Student: A tryptophan stands out on the flagellar protein FliT, in a largely helical site that mixes hydrophobic and charged side chains. FliT is our target, with this sequence: MVVKDDLLEQVLLLTRQMREQAQQAAWEEAERTEVQRSRLIAECFDGEEAFGDQMLAANKVQEIIRLDTEIMAIGDRSRDEIRTQLNRLQQGRQVAKAYRRFSR

The starting design, a minibinder of 79 residues, is: SLKRLRDSHSEAARKEAEEAAKEFEDAIKEIEAEGEDNDELMEKVFDELSDEYPGRIAQIALSAIGKKLVEEQKKKLAQ

Folding the sequences together gives this model.
């Protein structure tokens, strides 16, 4: 197995890890995994070497892209929830301020 | 394709994420420095930065930072 093919496999494994982390809303872990993955992607495509098994590599790239699409869809929903929670907190903060004034 | 994967994880994409995270953190500090926790303004900043920094890496960073912000503000409200 050539070095480039091995790097691509590592990228795929990290992408699967990120999908699991996204599903658990473990975004800090996903961010750290992305730093690792970005470095490997850069290293994987830095040279002009061809992949040893071009069909397998193409299949892995397709899977990585599919997983990235899923990760981003999960992220879109998470960011929507973040916006909703901040809106709810603003409403709760106004009620809490009124309560504290009367209770002090 | 291969080109899209490479471009979405470029050095420029990583720098975009670093810029988004720093800009969000700085904005939250400014909001907090004005003396009140303004969750509506925090929501607006979060929404604007999500639109301004559309890259995959930046969006992941914003999800991480946004989650932390919500958790922190919930703790403050419960006190």
């Amino acid at each position: 197995m050539v070095v480039k093919d091995d790097l691509l496999e590592q990228v795929l494994l990290l992408t699967r890890q990120m999908r699991e982390q996204a599903q658990q809303a473990a975004w800090e872990e996903a961010e750290r995994t992305e730093v690792q993955r970005s470095r490997l992607i850069a290293e994987c495509f830095d040279g002009e070497e061809a992949f040893g098994d071009q069909m397998l590599a193409a299949n892995k790239v397709q899977e990585i892209i599919r997983l990235d699409t899923e990760i981003m869809a999960i992220g879109d929903r998470s960011r929507d929830e973040i916006r909703t929670q901040l809106n709810r907190l603003q409403q709760g903060r106004q009620v809490a301020k009124a309560y504290r004034r009367f209770s002090r | 394709s291969l080109k899209r994967l490479r471009d979405s994880h470029s050095e420029a994409a990583r720098k975009e994420a670093e810029e988004a995270a720093k800009e969000f953190e700085d904005a939250i500090k400014e909001i907090e420095a004005e003396g009140e926790d303004n969750d509506e303004l925090m929501e607006k900043v979060f929404d604007e930065l999500s639109d301004e920094y559309p890259g995959r890496i930046a969006q992941i960073a914003l999800s991480a930072i946004g989650k932390k912000l919500v958790e922190e503000q919930k703790k403050k409200l419960a006190q």

How do we judge a swap in the binder?

Tutor: Each candidate is compared with the reference, the best design so far. Every structure and every effect on binding here is computed, not measured.

Student: Assess whether I to K at position 57 damages binding.

Tutor: It does; predicted binding suffers badly. I57, on the binder's fourth helix, rests against target E34. Lysine might seem a natural partner for glutamate, but the candidate has no reliable bound pose, suggesting that isoleucine's nonpolar bulk matters more than a possible charge pair.

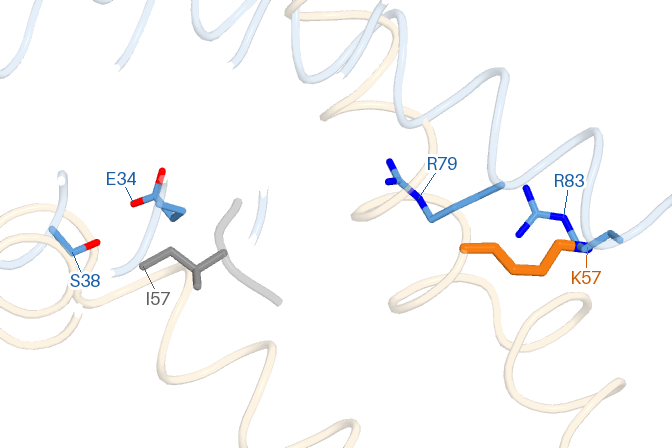
I to K at position 57, overlaid on the reference pose, with the old side chain gray, the new one orange, and target E34, S38, R79 and R83 blue. Dashes in these pictures mark polar contacts in a single prediction; the text counts only contacts that most of the models share.

Student: Does K to Q at position 74 help or hurt?

Tutor: It hurts greatly in the prediction. Binder K74 lies against target L89, probably using the hydrocarbon stretch of its side chain. With shorter, neutral glutamine, the model cannot place the binder with confidence.

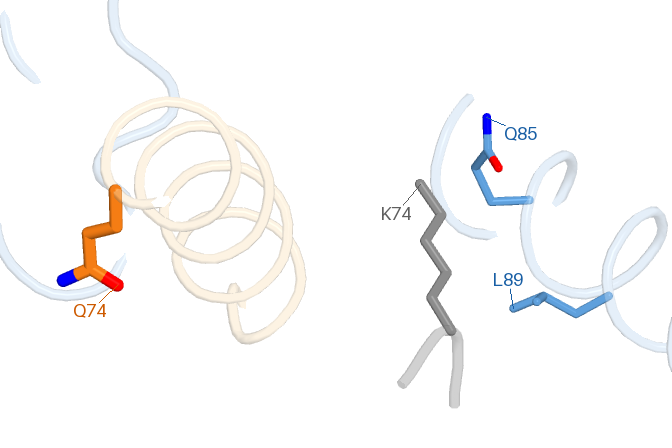
K to Q at position 74, overlaid on the reference pose near target Q85 and L89.

Student: How would L to H at position 5 change the interaction?

Tutor: It is predicted to weaken it sharply. L5, on the binder's first helix, nestles among target I41, F45 and I64. Polar histidine is presumably a poor match for that greasy patch, and no convincing complex emerges.

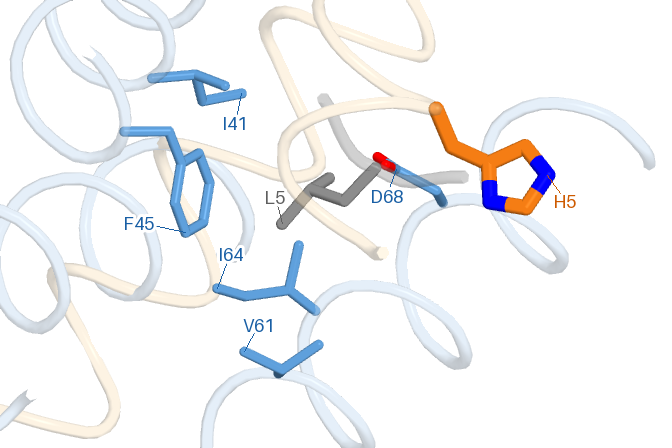
L to H at position 5, overlaid on the reference pose near target I41, F45 and I64.

Student: In the model, does A to Y at position 64 tighten or loosen the complex?

Tutor: It loosens it severely. Binder A64 sits against target W27 and E28, and with tyrosine the docking becomes uncertain. The likely trouble is a large ring in a space suited to a methyl group.

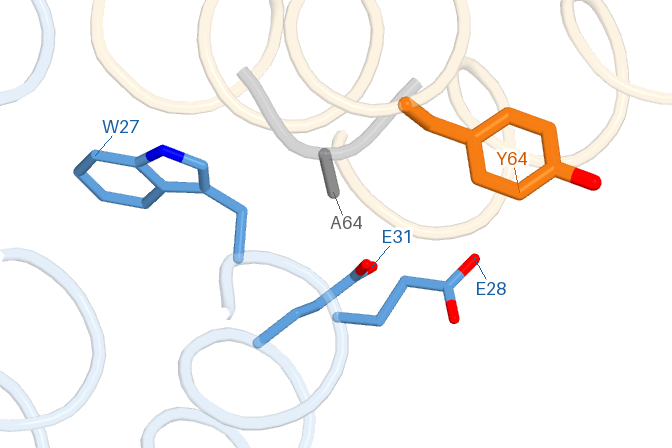
A to Y at position 64, with target W27, E28 and E31.

Student: Give me a call on K to I at position 74: keep, cut, or indifferent?

Tutor: Cut; computed binding is far worse. Isoleucine looks suited to target L89, which the lysine touches, yet it gives no dependable pose. Since glutamine also fails, lysine's reach or charge may matter, though that contact alone doesn't settle it.

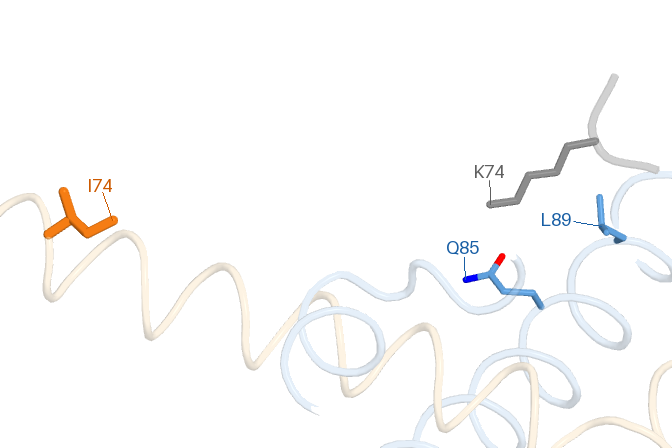
K to I at position 74, overlaid on the reference pose beside target Q85 and L89.

Student: Does G to M at position 66 damage binding?

Tutor: It does; modelled binding drops steeply. Binder G66 only grazes target I82, but methionine leaves the binder without a clear placement. Perhaps the two helices approach too closely here to admit a long side chain.

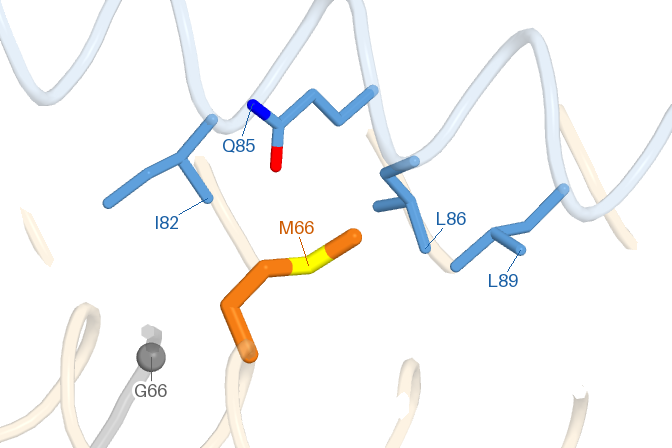
G to M at position 66, with target I82, Q85, L86 and L89.

Student: Does R to K at position 56 help or hurt?

Tutor: It hurts predicted binding considerably. Binder R56 leans on target D68 and M72 and hydrogen bonds to the backbone of D68. Lysine keeps the charge but yields no trustworthy pose, so arginine's longer reach and flat, hydrogen-bonding tip may be what counts.

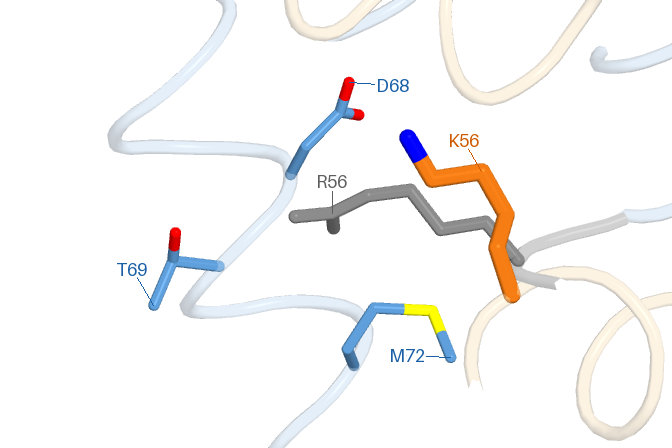
R to K at position 56, overlaid on the reference pose near target D68, T69 and M72.

Student: How would Q to S at position 73 change the interaction?

Tutor: It would be expected to weaken it greatly. Binder Q73 merely brushes target L89 and R93, yet with serine the bound arrangement is in doubt. The contacts don't explain so large a loss.

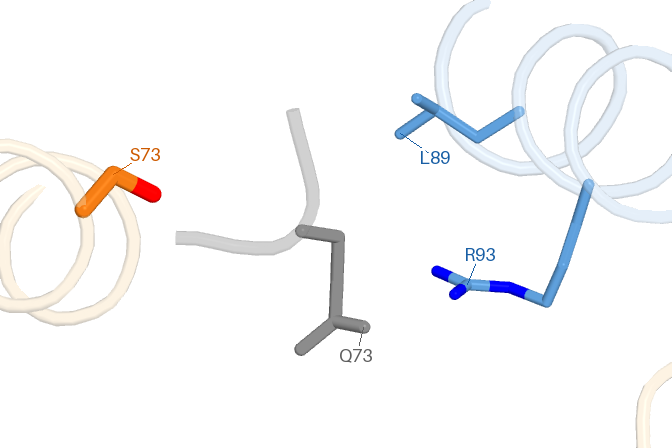
Q to S at position 73, overlaid on the reference pose near target L89 and R93.

Student: Does A to G at position 64 tighten or loosen the modelled complex?

Tutor: It loosens it drastically, leaving no credible pose. Glycine removes the methyl group by target W27 and E28 and tends to destabilize helices. Taken with tyrosine, this suggests the position needs a side chain, but a small one.

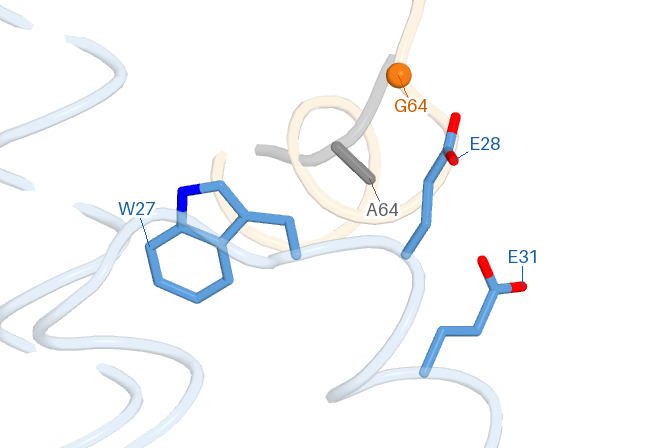
A to G at position 64, with target W27, E28 and E31.

Student: Your call on D to E at position 39: keep, cut, or indifferent?

Tutor: Keep; predicted binding improves. D39, on the binder's third helix, touches target L89 and Q90 and forms a salt bridge with R93. Glutamate retains all that, reaches target L86 and adds a backbone hydrogen bond with Q90, although binder L77 loses touch with target L89. The extra methylene plausibly allows fuller packing without breaking the charge pair. This candidate becomes the reference.

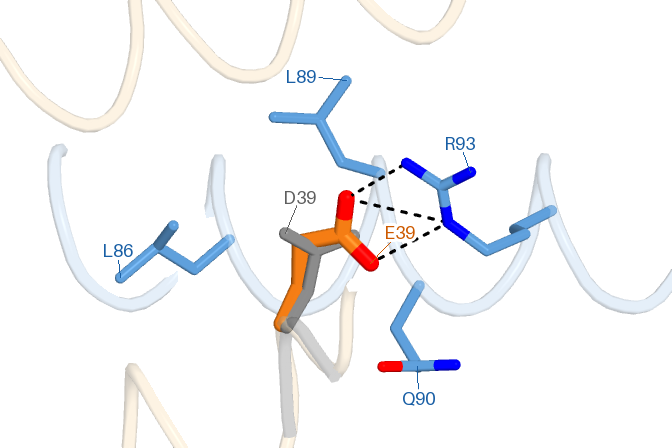
D to E at position 39, with target L86, L89, Q90 and R93.

Student: Assess whether F to V at position 46 damages binding.

Tutor: It does; computed binding suffers heavily. Binder F46 spreads across target R79, I82 and R83, and arginine stems can offer a ring good nonpolar surface. Valine is probably too short to span them, and the model finds no assured fit.

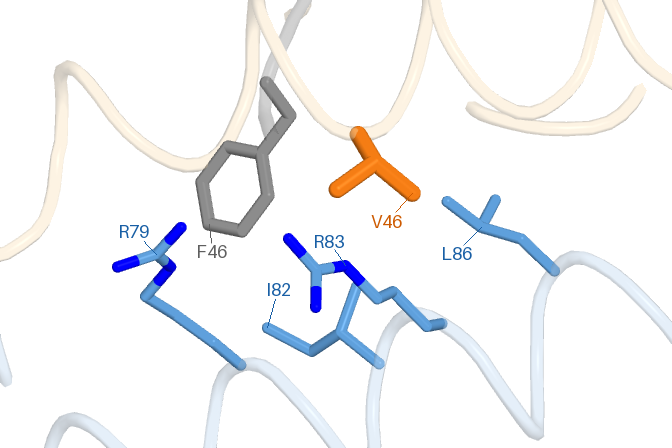
F to V at position 46, with target R79, I82, R83 and L86.

Student: Does L to F at position 2 help or hurt?

Tutor: Neither, by prediction. Binder L2 meets target F45, F51 and V61, and phenylalanine extends this to A57 and A58. Touching more residues need not mean binding better, and the reference keeps leucine.

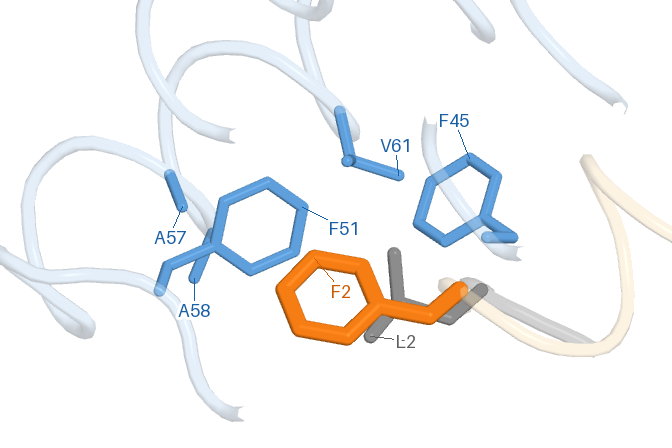
L to F at position 2, with target F45, F51, A57, A58 and V61.

Student: How would S to L at position 63 change the interaction?

Tutor: It is predicted to strengthen it. Binder S63 touches target W27 and hydrogen bonds to R79. Leucine gives up that bond and fits against W27, G75, S78 and R79. Nearby, binder I60 gains contact with target M72, while binder Q59 loses its packing against M72 and R79 and its backbone hydrogen bond with R79. Filling the space beside the tryptophan seems to outweigh those losses. The reference now carries E39 and L63.

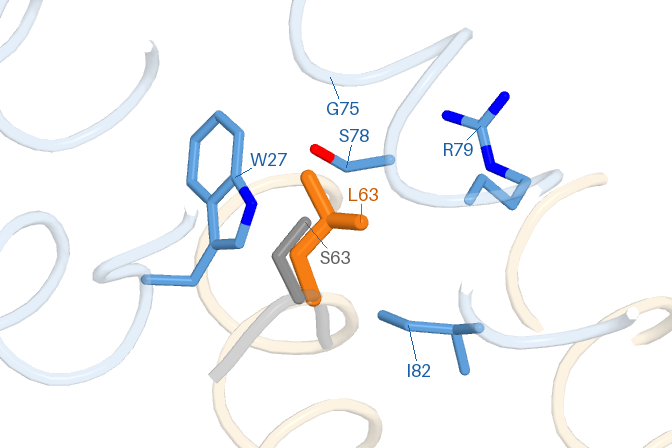
S to L at position 63, with target W27, G75, S78 and R79.

Student: On this reference, does L to F at position 2 tighten or loosen the complex?

Tutor: Neither; modelled binding is about the same. The ring again adds target A57 and A58, while binder R4 picks up target I65 and binder L5 picks up target V61. Leucine apparently covers this patch well enough, and it stays.

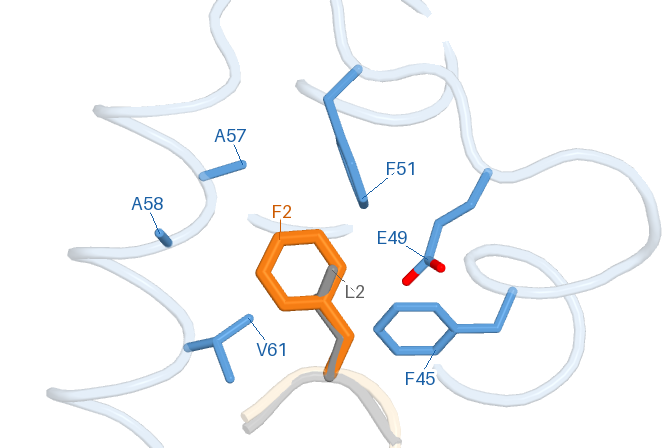
L to F at position 2, with target F45, E49, F51, A57, A58 and V61.

Student: Give me a call on E to A at position 71: keep, cut, or indifferent?

Tutor: Indifferent; predicted binding is flat. Neither side chain makes lasting contact with the target, which probably explains it. The reference retains E71.

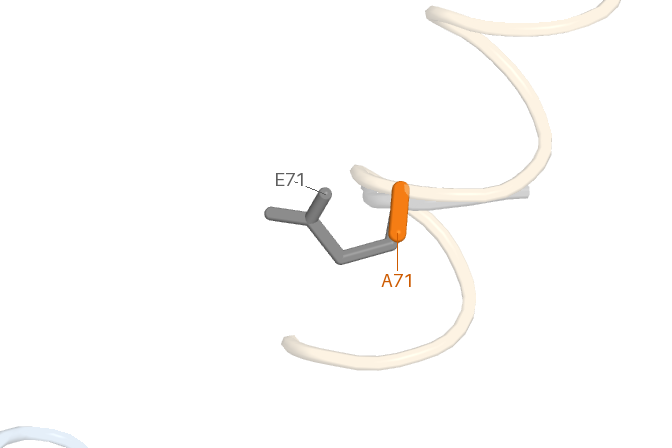
E to A at position 71, with no target residue close enough to be drawn.

Student: Does L to F at position 69 damage binding?

Tutor: It does; expected binding falls a long way. Both side chains touch target L86, but with phenylalanine, binder V70 loses target I82 and binder L77 loses target G92. The bulkier ring may nudge the fourth helix away from FliT.

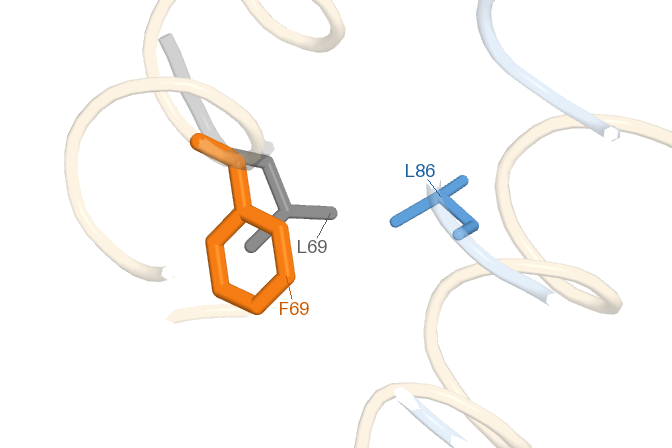
L to F at position 69, with target L86.

Student: Does D to W at position 47 help or hurt?

Tutor: Neither, in the model. Binder D47 lies against target R83 and forms a salt bridge with it. Tryptophan gives up the bridge and covers both R79 and R83, while binder D37 stops packing against target R93. Gains and losses may cancel, and the reference is unchanged.

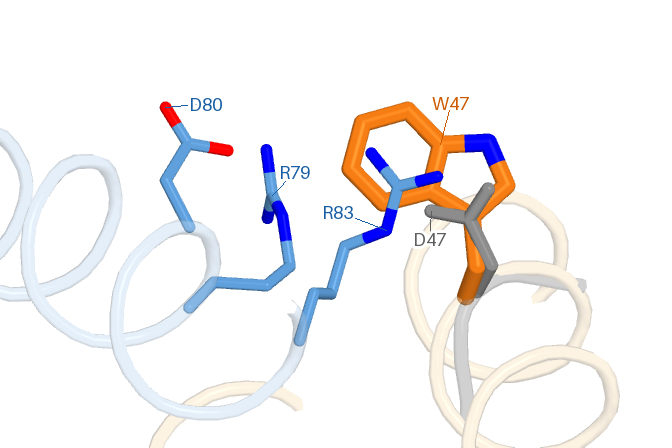
D to W at position 47, with target R79, D80 and R83.

Student: How would E to K at position 39 change the interaction?

Tutor: It would weaken it greatly, according to the prediction. Lysine keeps the contacts with target Q90 but loses L86, L89 and the salt bridge to R93. Binder D37 also parts from R93, and binder V70 from target I82. Both aspartate and glutamate pair with that arginine, so charge repulsion is a likely cause.

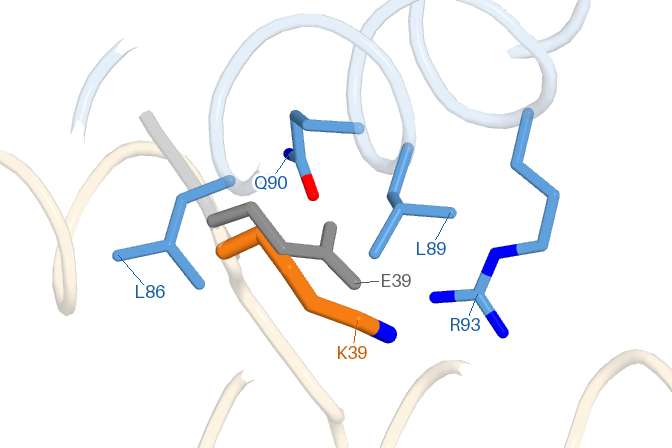
E to K at position 39, with target L86, L89, Q90 and R93.

Student: Which design comes out best overall?

Tutor: The one combining D to E at position 39 with S to L at position 63. It is predicted to bind far better than the start, with a confidently modelled interface. Its sequence is: SLKRLRDSHSEAARKEAEEAAKEFEDAIKEIEAEGEDNEELMEKVFDELSDEYPGRIAQIALLAIGKKLVEEQKKKLAQ

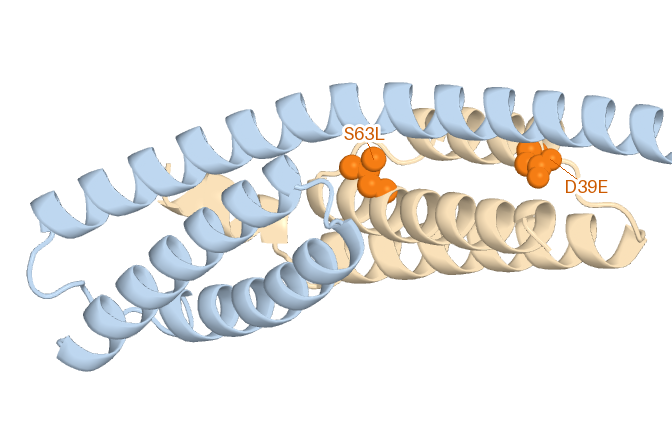
The whole final complex, with the target pale blue, the binder pale orange, and the changed side chains, E39 and L63, as orange spheres.

Student: So what does FliT want from a binder?

Tutor: The predictions favor hydrophobic side chains from the first helix around target F45: leucine at binder position 5, and leucine or phenylalanine at 2. On the third helix, they favor glutamate at 39, reaching target L86 while pairing with R93, and a broad ring at 46 across target R79, I82 and R83.

On the fourth helix, they favor leucine at 63 and a small alanine at 64 beside target W27, supported by binder R56, I57, L69 and K74. Binder G66 and Q73 are best retained despite their faint contacts, whereas 47 tolerates tryptophan and 71 alanine.

They argue against positive charge at 39 or 57, histidine at 5, extra bulk at 64, 66 or 69, and trimming the side chains at 46, 56, 64, 73 or 74.